Nanobody mutations against the flagellar secretion chaperone FliS

The target, FliS from Eubacteriales: MIAKDPYKSYQQNAVLSAAPEELTTMLYQRLVKDLKLARESVEKKDIEAAHRCITHAQDIIAHLLDTLDTSYEVGQNLQLMYDYMNRRLVEANIKKDPEILREIAGYAAELRDTWVQAVKQVKTGVAAGS

The starting nanobody, numbered sequentially along its chain: QVQLQESGGGLVQAGGSLRLSCAASGSSGVIDRMGWYRQAPGKQRELVAAITNGGSTKYANSVKGRFTISRDNAANTVYLQMNSLKPEDTAVYYCNVKELSPDLVLTDYWGQGTQVTVSS

Predicted complex (target, then binder):
């Protein structure tokens, strides 16, 4: 089956075949991308694009929060971080503040890197916390 | 476009049991989160239980120990086993499904709701 853009078809197939932990990795990657694009959009005064990117980033954070297991201390700490990121993004969207977007993109990249390392440890058979 | 088919509601006496089901069809992406919300007259809609594609569950405090959520990923169907029902559980129960598109866009779909009535 060939889509009209082979690169896009490859990406779509990866999503459709991804394990749950791989989907989470893809969501973190997209979160970082959205926040960087939101900052760029604010800087070039493209307010509509900034709003779309921030809103989608908030959708991703809300989803990650909704699927979080808070029975563990790590999950409770993640809940606090997601809540903080969401509150800051509300402010960033109201004020169109690129410095808030830079701050939150940094946290998203750290969460992505931490998640990727945890998945790697599980796949190599080393016991790791999620 | 995701379509939801709900079943299993009805009238039951306090202490009884009901099992709700909700089948999702028509997805072009991944059905990531499935669950149930409820709304009693004059109250806001509240989460009852949810389950992810990977099997993680979340429950409202008021139903823990009495309700069990499960899903059949092959059938894209979520179930809510409701035991030890109380009159306070009387509400319209709405199936909720979150689809993650291949382009990583999240979309919520809602069922039409099924009435659960628990008589004392």

Every structure and binding outcome here comes from computation, and none has been measured.

1. The binder's Val30 rests against target Val15 and Leu16, its Arg33 lies on target Asp66, and its Ser56 has no lasting contact. What does p.Val30Leu/p.Arg33His/p.Ser56Thr do to complex formation? It is predicted to be strongly disfavoured, and the starting design remains the baseline. The variant cannot be placed reliably on FliS, so the responsible mutation is unclear.

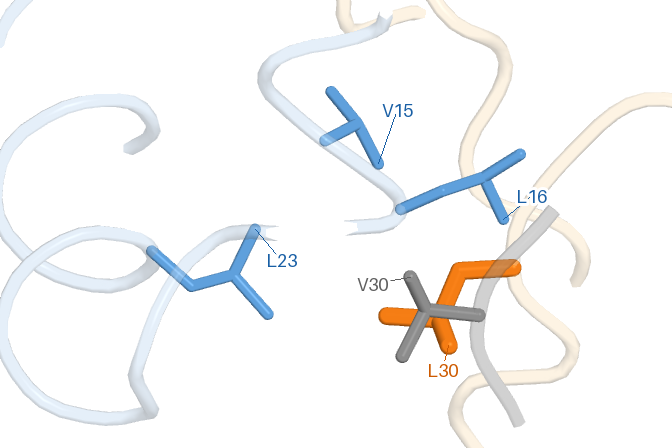
The p.Val30Leu site with target Val15, Leu16 and Leu23, showing the old side chain in gray, the new in orange and target residues in blue. Throughout, dashed lines are the polar contacts of just the one model drawn; the text follows the consensus of the predictions, so the two can differ.

2. Binder Ser28 grazes target Leu16, while Asp32 touches and hydrogen-bonds to target His63. Following p.Ser28Phe/p.Asp32Phe, how does binding compare with the baseline? It is predicted to be much worse, and both mutations are dropped. No trustworthy pose emerges. Phenylalanine cannot replace the aspartate's hydrogen bond, though either new ring might also crowd the interface.

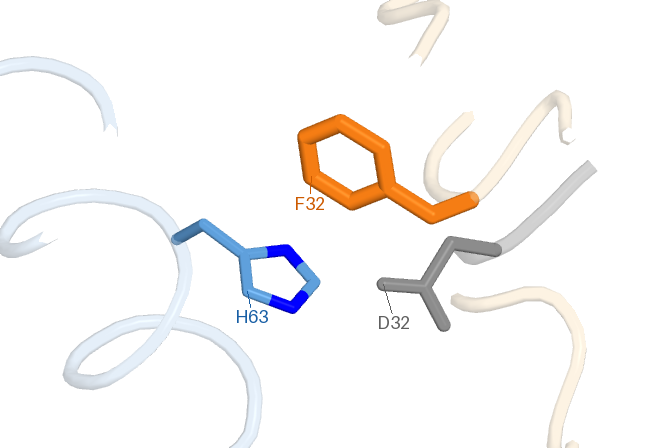
The p.Asp32Phe mutation beside target His63.

3. Asn53, in the binder's CDR2, only brushes target Pro20 and Leu23. Is the binder with p.Asn53Ile weaker or stronger? Stronger, by prediction, and it becomes the baseline. Ile53 settles against Pro20, probably because a hydrocarbon side chain suits the nonpolar proline ring better than a short, polar amide does.

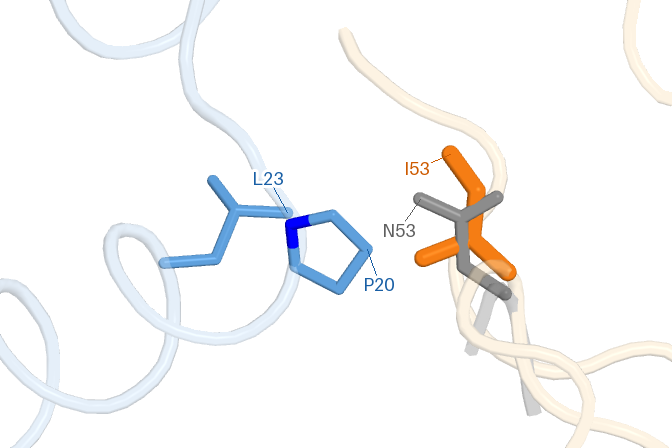
The p.Asn53Ile mutation with target Pro20 and Leu23.

4. Binder Arg33 lies on target Asp66, Ile53 sits on Pro20, and Val105 skims target His56. How does p.Arg33Tyr/p.Ile53Arg/p.Val105Phe affect complex formation? It is predicted to be favoured, and all three mutations enter the baseline. Tyr33 covers Asp66 and Thr67, Arg53 keeps the Pro20 contact while hydrogen-bonding to the target's Ala18 backbone, and Phe105 lies against His56. Binder Ser56 also gains a hydrogen bond to target Asp69, and Leu100 and Leu104 reach target Leu23 and Leu27 respectively, although Leu106 leaves target Ile60. Broader coverage plausibly helps, but no single mutation can take the credit.

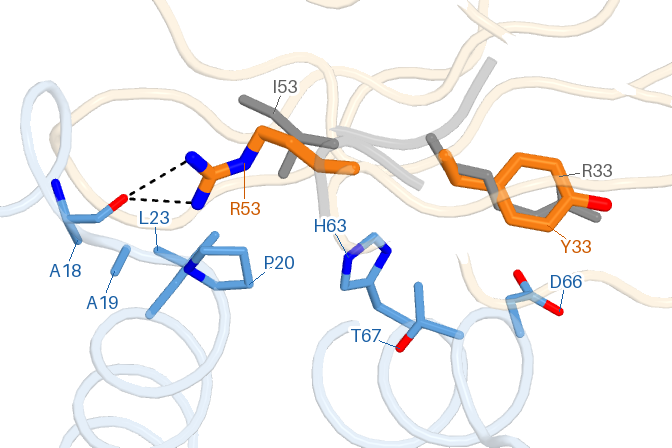
The p.Ile53Arg and p.Arg33Tyr mutations with target Ala18, Ala19, Pro20, Leu23, His63, Asp66 and Thr67.

5. Binder Ser28 grazes target Leu16, and Asp103 hydrogen-bonds to target Gln12 and, through a backbone bond, to target Arg30. After p.Ser28Thr/p.Asp103Ser, how does the binder compare with the baseline? Its predicted binding is far worse, and the pair is discarded. Neither new residue holds a contact, binder Pro102 leaves Gln12, and the Ser56 bond to target Asp69 disappears. Losing the polar links at the tip of CDR3 may loosen the loop.

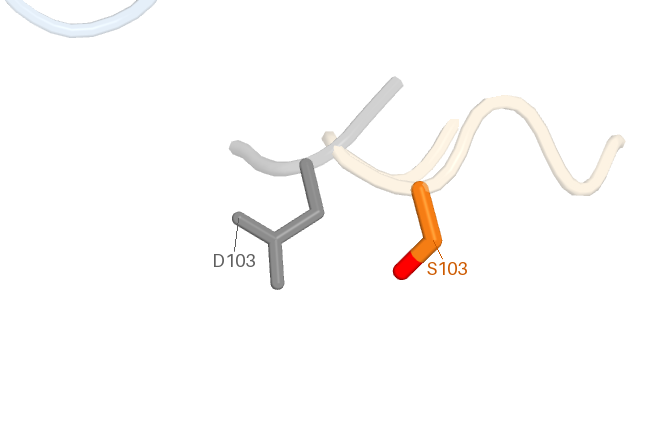
The p.Asp103Ser site, with the old binder overlaid on the new pose and no target residue near enough to draw.

6. Binder Thr52 sits against target Thr67, and Phe105 against target His56. Does p.Thr52Phe/p.Phe105Thr make the binder weaker or stronger? Much weaker, in the prediction, so the baseline stands. The modelled pose is too uncertain to read. A ring may be too bulky at position 52, or threonine may cover His56 poorly.

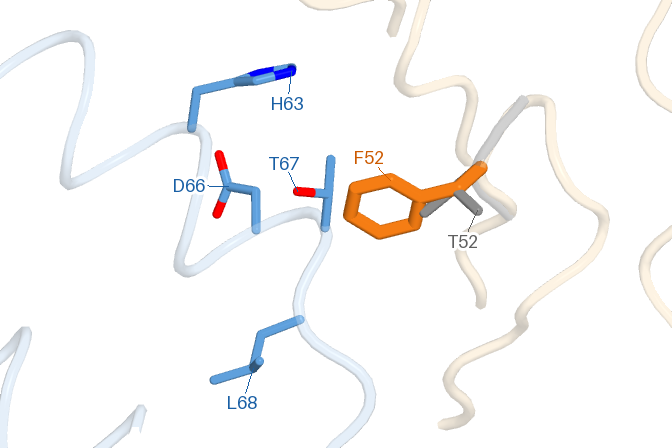
The p.Thr52Phe mutation overlaid on the earlier pose, with target His63, Asp66, Thr67 and Leu68.

7. Binder Asp32 touches target Leu23 and bonds to His63. Leu104 nestles among target Val15, Met26, Leu27 and Arg30, with a backbone hydrogen bond to His56, and Leu106 lies on target Asp59 and His63. What follows for complex formation from p.Asp32Pro/p.Leu104Thr/p.Leu106Pro? It is predicted to be heavily disfavoured, and none is kept. No dependable binding mode appears. Prolines may distort both loops, and threonine is a small, polar substitute for leucine in a largely hydrophobic site.

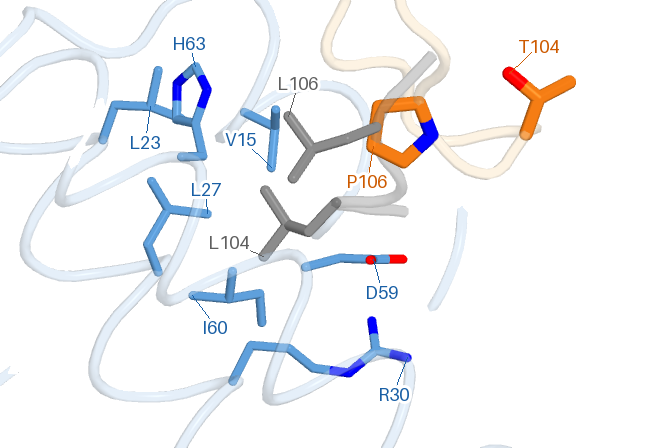
The p.Leu104Thr and p.Leu106Pro mutations overlaid on the earlier pose, with target Val15, Leu23, Leu27, Arg30, Asp59, Ile60 and His63.

8. Binder Asp103 has its hydrogen bonds to target Gln12 and Arg30. With p.Asp103Ser alone, how does binding compare with the baseline? It is predicted to be far worse, so aspartate stays. Ser103 retains the backbone bond to Arg30 but loses Gln12, and binder Pro102 slips off target Leu16. This mutation could therefore account for step 5 by itself. The carboxylate may steady the loop or complement the positive charge of Arg30.

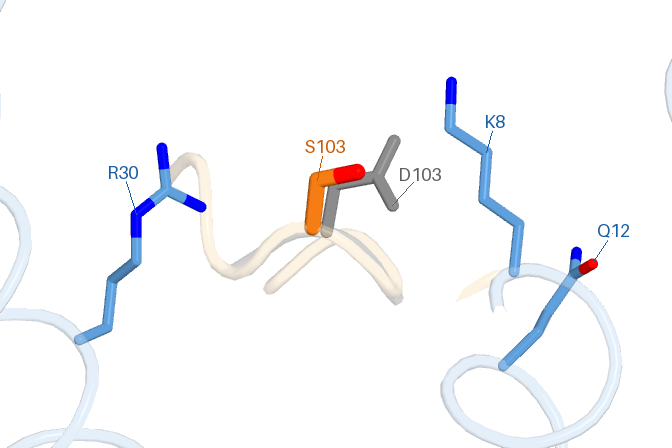
The p.Asp103Ser mutation with target Lys8, Gln12 and Arg30.

9. Binder Arg53 engages target Ala18 and Pro20, Leu100 lies on target Leu23 and Leu27, and Leu104 occupies the site around Val15 and Met26. Is p.Arg53Thr/p.Leu100Asp/p.Leu104Val weaker or stronger? Far weaker, as modelled, and it is set aside. There is no credible pose to inspect. Putting a charge against the target's leucines is probably costly, and the other mutations both shorten contacting side chains.

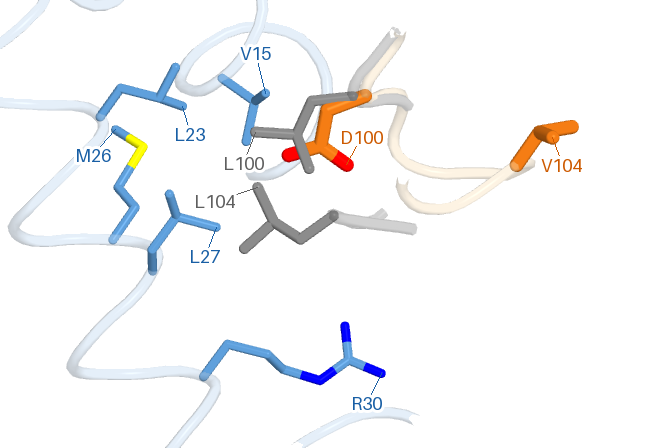
The p.Leu104Val and p.Leu100Asp mutations overlaid on the earlier pose, with target Val15, Leu23, Met26, Leu27 and Arg30.

10. Binder Val30 touches target Val15 and Leu16, Leu104 spans Val15, Met26, Leu27 and Arg30, and Phe105 covers target His56. How does complex formation respond to p.Val30Thr/p.Leu104Val/p.Phe105Asp? It is predicted to be strongly disfavoured, leaving the baseline unchanged. Thr30 shifts to target Leu23, Val104 holds only target Arg30, and Asp105 forms a salt bridge with that arginine. Other contacts rearrange, with binder Arg53 leaving Pro20 and Pro102 leaving Leu16. The new charge pair seems unable to repay the lost hydrophobic packing.

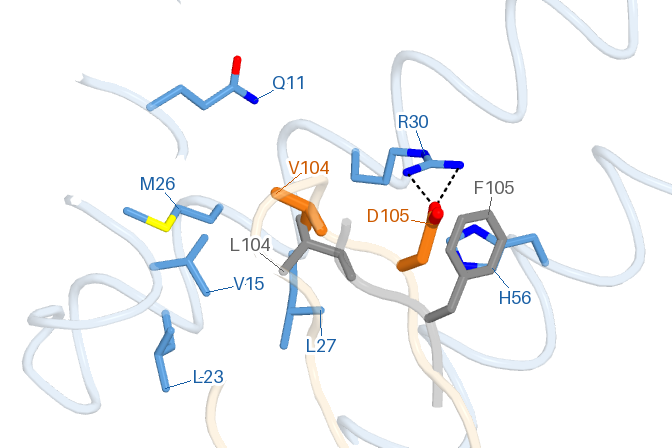
The p.Leu104Val and p.Phe105Asp mutations with target Gln11, Val15, Leu23, Met26, Leu27, Arg30 and His56.

11. Gly29, in the binder's CDR1, makes only glancing contact with target Leu16. Following p.Gly29Ala, how does the binder compare with the baseline? Much worse binding is predicted, and glycine is retained. Ala29 has no stable contact, and binder Ser56 loses target Asp69. These small changes hardly explain the drop; perhaps the loop needs a backbone shape that glycine adopts more easily.

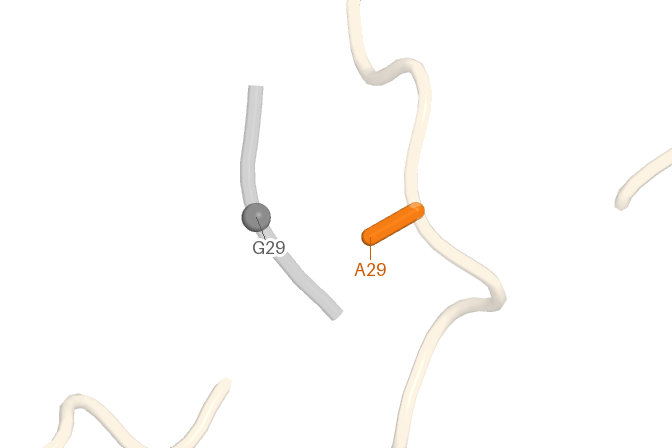
The p.Gly29Ala site, with the old binder overlaid on the new pose and no target residue within drawing range.

12. Asp108, in the binder's CDR3, has no persistent contact with FliS. Weaker or stronger with p.Asp108Ser? Far weaker, according to the prediction, and the mutation is dropped. Ser108 also stays off the target. Binder Leu104 and Leu106 gain backbone hydrogen bonds to target Arg30 and His56 respectively, while Arg53, Ser56 and Pro102 lose target Pro20, Asp69 and Leu16. The effect looks indirect, as though Asp108 helps position the loop.

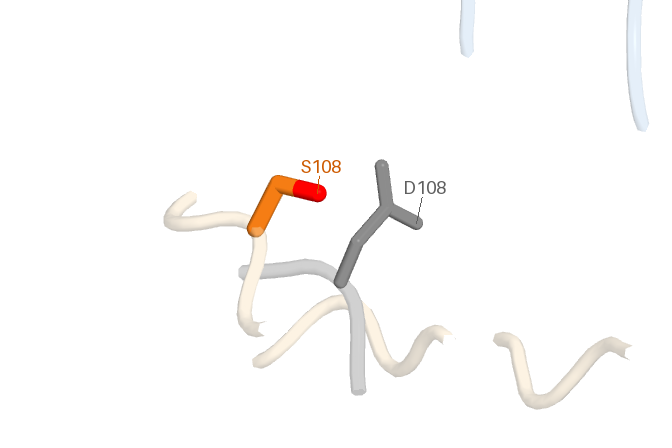
The p.Asp108Ser site, with no target residue close enough to show.

13. Binder Val30 rests on target Val15 and Leu16, Tyr33 on Asp66 and Thr67, and Leu100 on Leu23 and Leu27. What does p.Val30Phe/p.Tyr33Trp/p.Leu100Trp mean for complex formation? It is predicted to be greatly disfavoured, so the baseline holds. Phe30 moves to Leu23, Trp33 keeps the tyrosine's partners, and Trp100 touches target Leu27, Ile60 and His63, hydrogen-bonding to the histidine. However, binder Lys98 loses its salt bridge to Asp66, Leu106 loses His63, and Ser56 loses Asp69. The larger rings appear to gain contacts at their neighbours' expense.

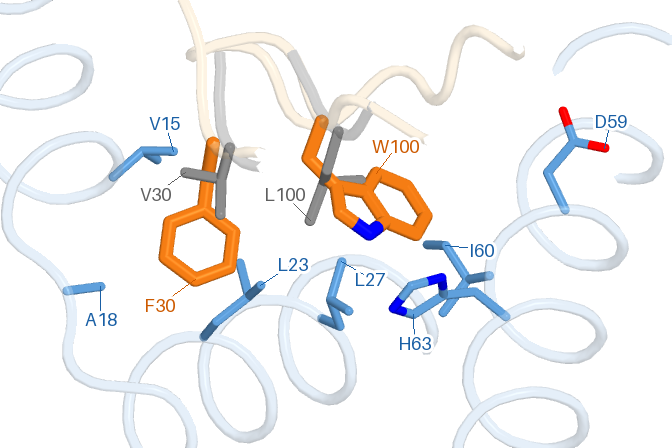
The p.Leu100Trp and p.Val30Phe mutations with target Val15, Ala18, Leu23, Leu27, Asp59, Ile60 and His63.

14. Binder Lys58 hydrogen-bonds to the target backbone at Leu65 and Asp66. After p.Lys58Tyr, how does binding compare with the baseline? It is predicted to be much worse, and lysine remains. Tyr58 finds no steady partner, and the Ser56 bond to target Asp69 goes too. Lysine's flexible, positively charged arm probably reaches backbone carbonyls near this helix end in a way the stiff ring cannot.

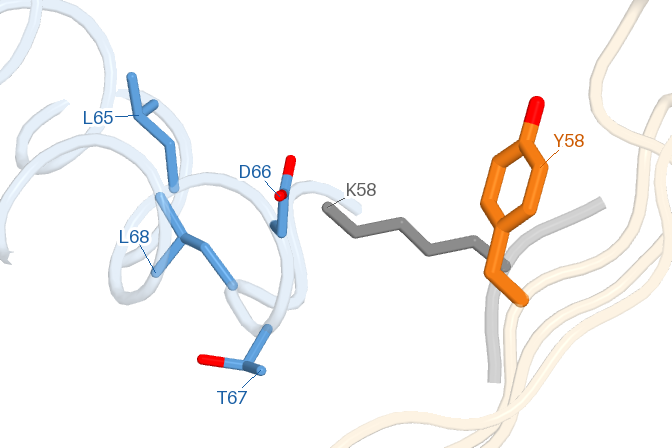
The p.Lys58Tyr mutation with target Leu65, Asp66, Thr67 and Leu68.

15. Binder Ser28 brushes target Leu16, and Leu106 lies on target Asp59 and His63. Is the binder with p.Ser28Thr/p.Leu106Ile weaker or stronger? It is predicted to be stronger and becomes the baseline. Thr28 still only skims Leu16, whereas Ile106 adds target Ile60 to the leucine's contacts, and binder Lys98 now touches His63. Isoleucine's branching may fit this helix better, though the mutations are not separated. The Ser56 bond to target Asp69 is lost here as well, so it seems dispensable.

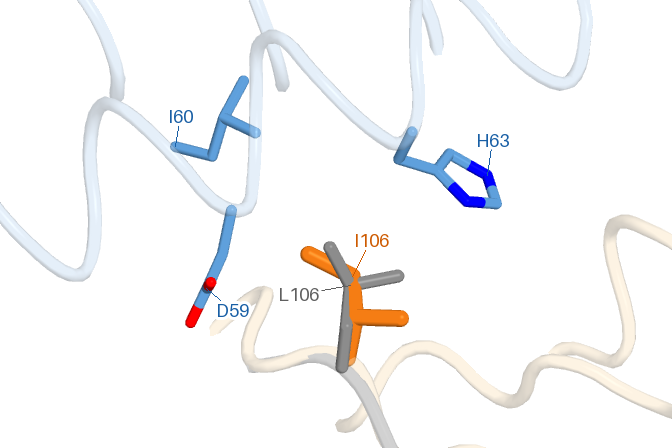
The p.Leu106Ile mutation with target Asp59, Ile60 and His63.

16. Binder Val30 touches target Val15 and Leu16, Arg53 holds Ala18 and Pro20, and Leu100 lies across Leu23, Leu27 and His63. How does p.Val30Glu/p.Arg53Ala/p.Leu100Thr affect complex formation? It is predicted to be strongly disfavoured, and none is carried forward. The binder has no convincing placement. Charged or polar groups now replace hydrophobic contacts, and alanine lacks arginine's reach, any of which could contribute.

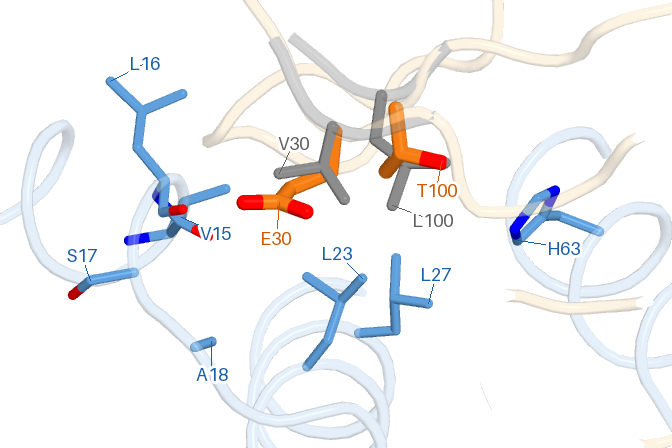
The p.Leu100Thr and p.Val30Glu mutations overlaid on the earlier pose, with target Val15, Leu16, Ser17, Ala18, Leu23, Leu27 and His63.

The best design is that of step 15, carrying p.Ser28Thr/p.Arg33Tyr/p.Asn53Arg/p.Val105Phe/p.Leu106Ile. It has a confidently modelled interface and is predicted to bind far better than the starting nanobody.

Its sequence: QVQLQESGGGLVQAGGSLRLSCAASGSTGVIDYMGWYRQAPGKQRELVAAITRGGSTKYANSVKGRFTISRDNAANTVYLQMNSLKPEDTAVYYCNVKELSPDLFITDYWGQGTQVTVSS

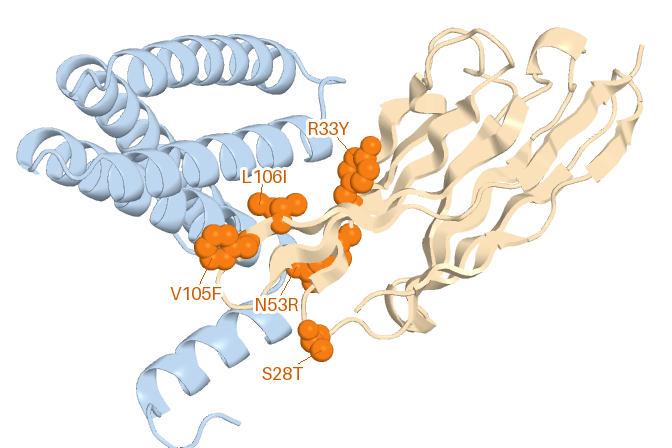
The final complex, with the target pale blue, the binder pale orange and side chains that differ from the start as orange spheres.

The predictions favour a core of medium-sized hydrophobic side chains against the FliS helices. Binder Val30 covers target Val15 and Leu16, Pro102 meets Gln12 and Leu16, Leu100 covers Leu23, Leu27 and His63, Leu104 sits among Val15, Met26, Leu27 and Arg30, and Ile106 lies along Asp59, Ile60 and His63. At the edges, they favour aromatic rings at binder positions 33 and 105, against target Asp66, Thr67 and His56, and a side chain at 53 that can lie on Pro20, with small Thr52 retained beside Thr67.

The favoured polar partners are binder Asp32 for target His63, Lys98 for Asp66, and Lys58 for the backbone of Leu65 and Asp66. Binder Asp103 is also worth keeping, although only its backbone bond to target Arg30 persists in the final model, as are Gly29 and Asp108, which may shape the loops. The predictions argue against shrinking the core, adding charges or bulky rings to it, or introducing prolines at binder positions 32 and 106, though these warnings rest on mutations made in combination.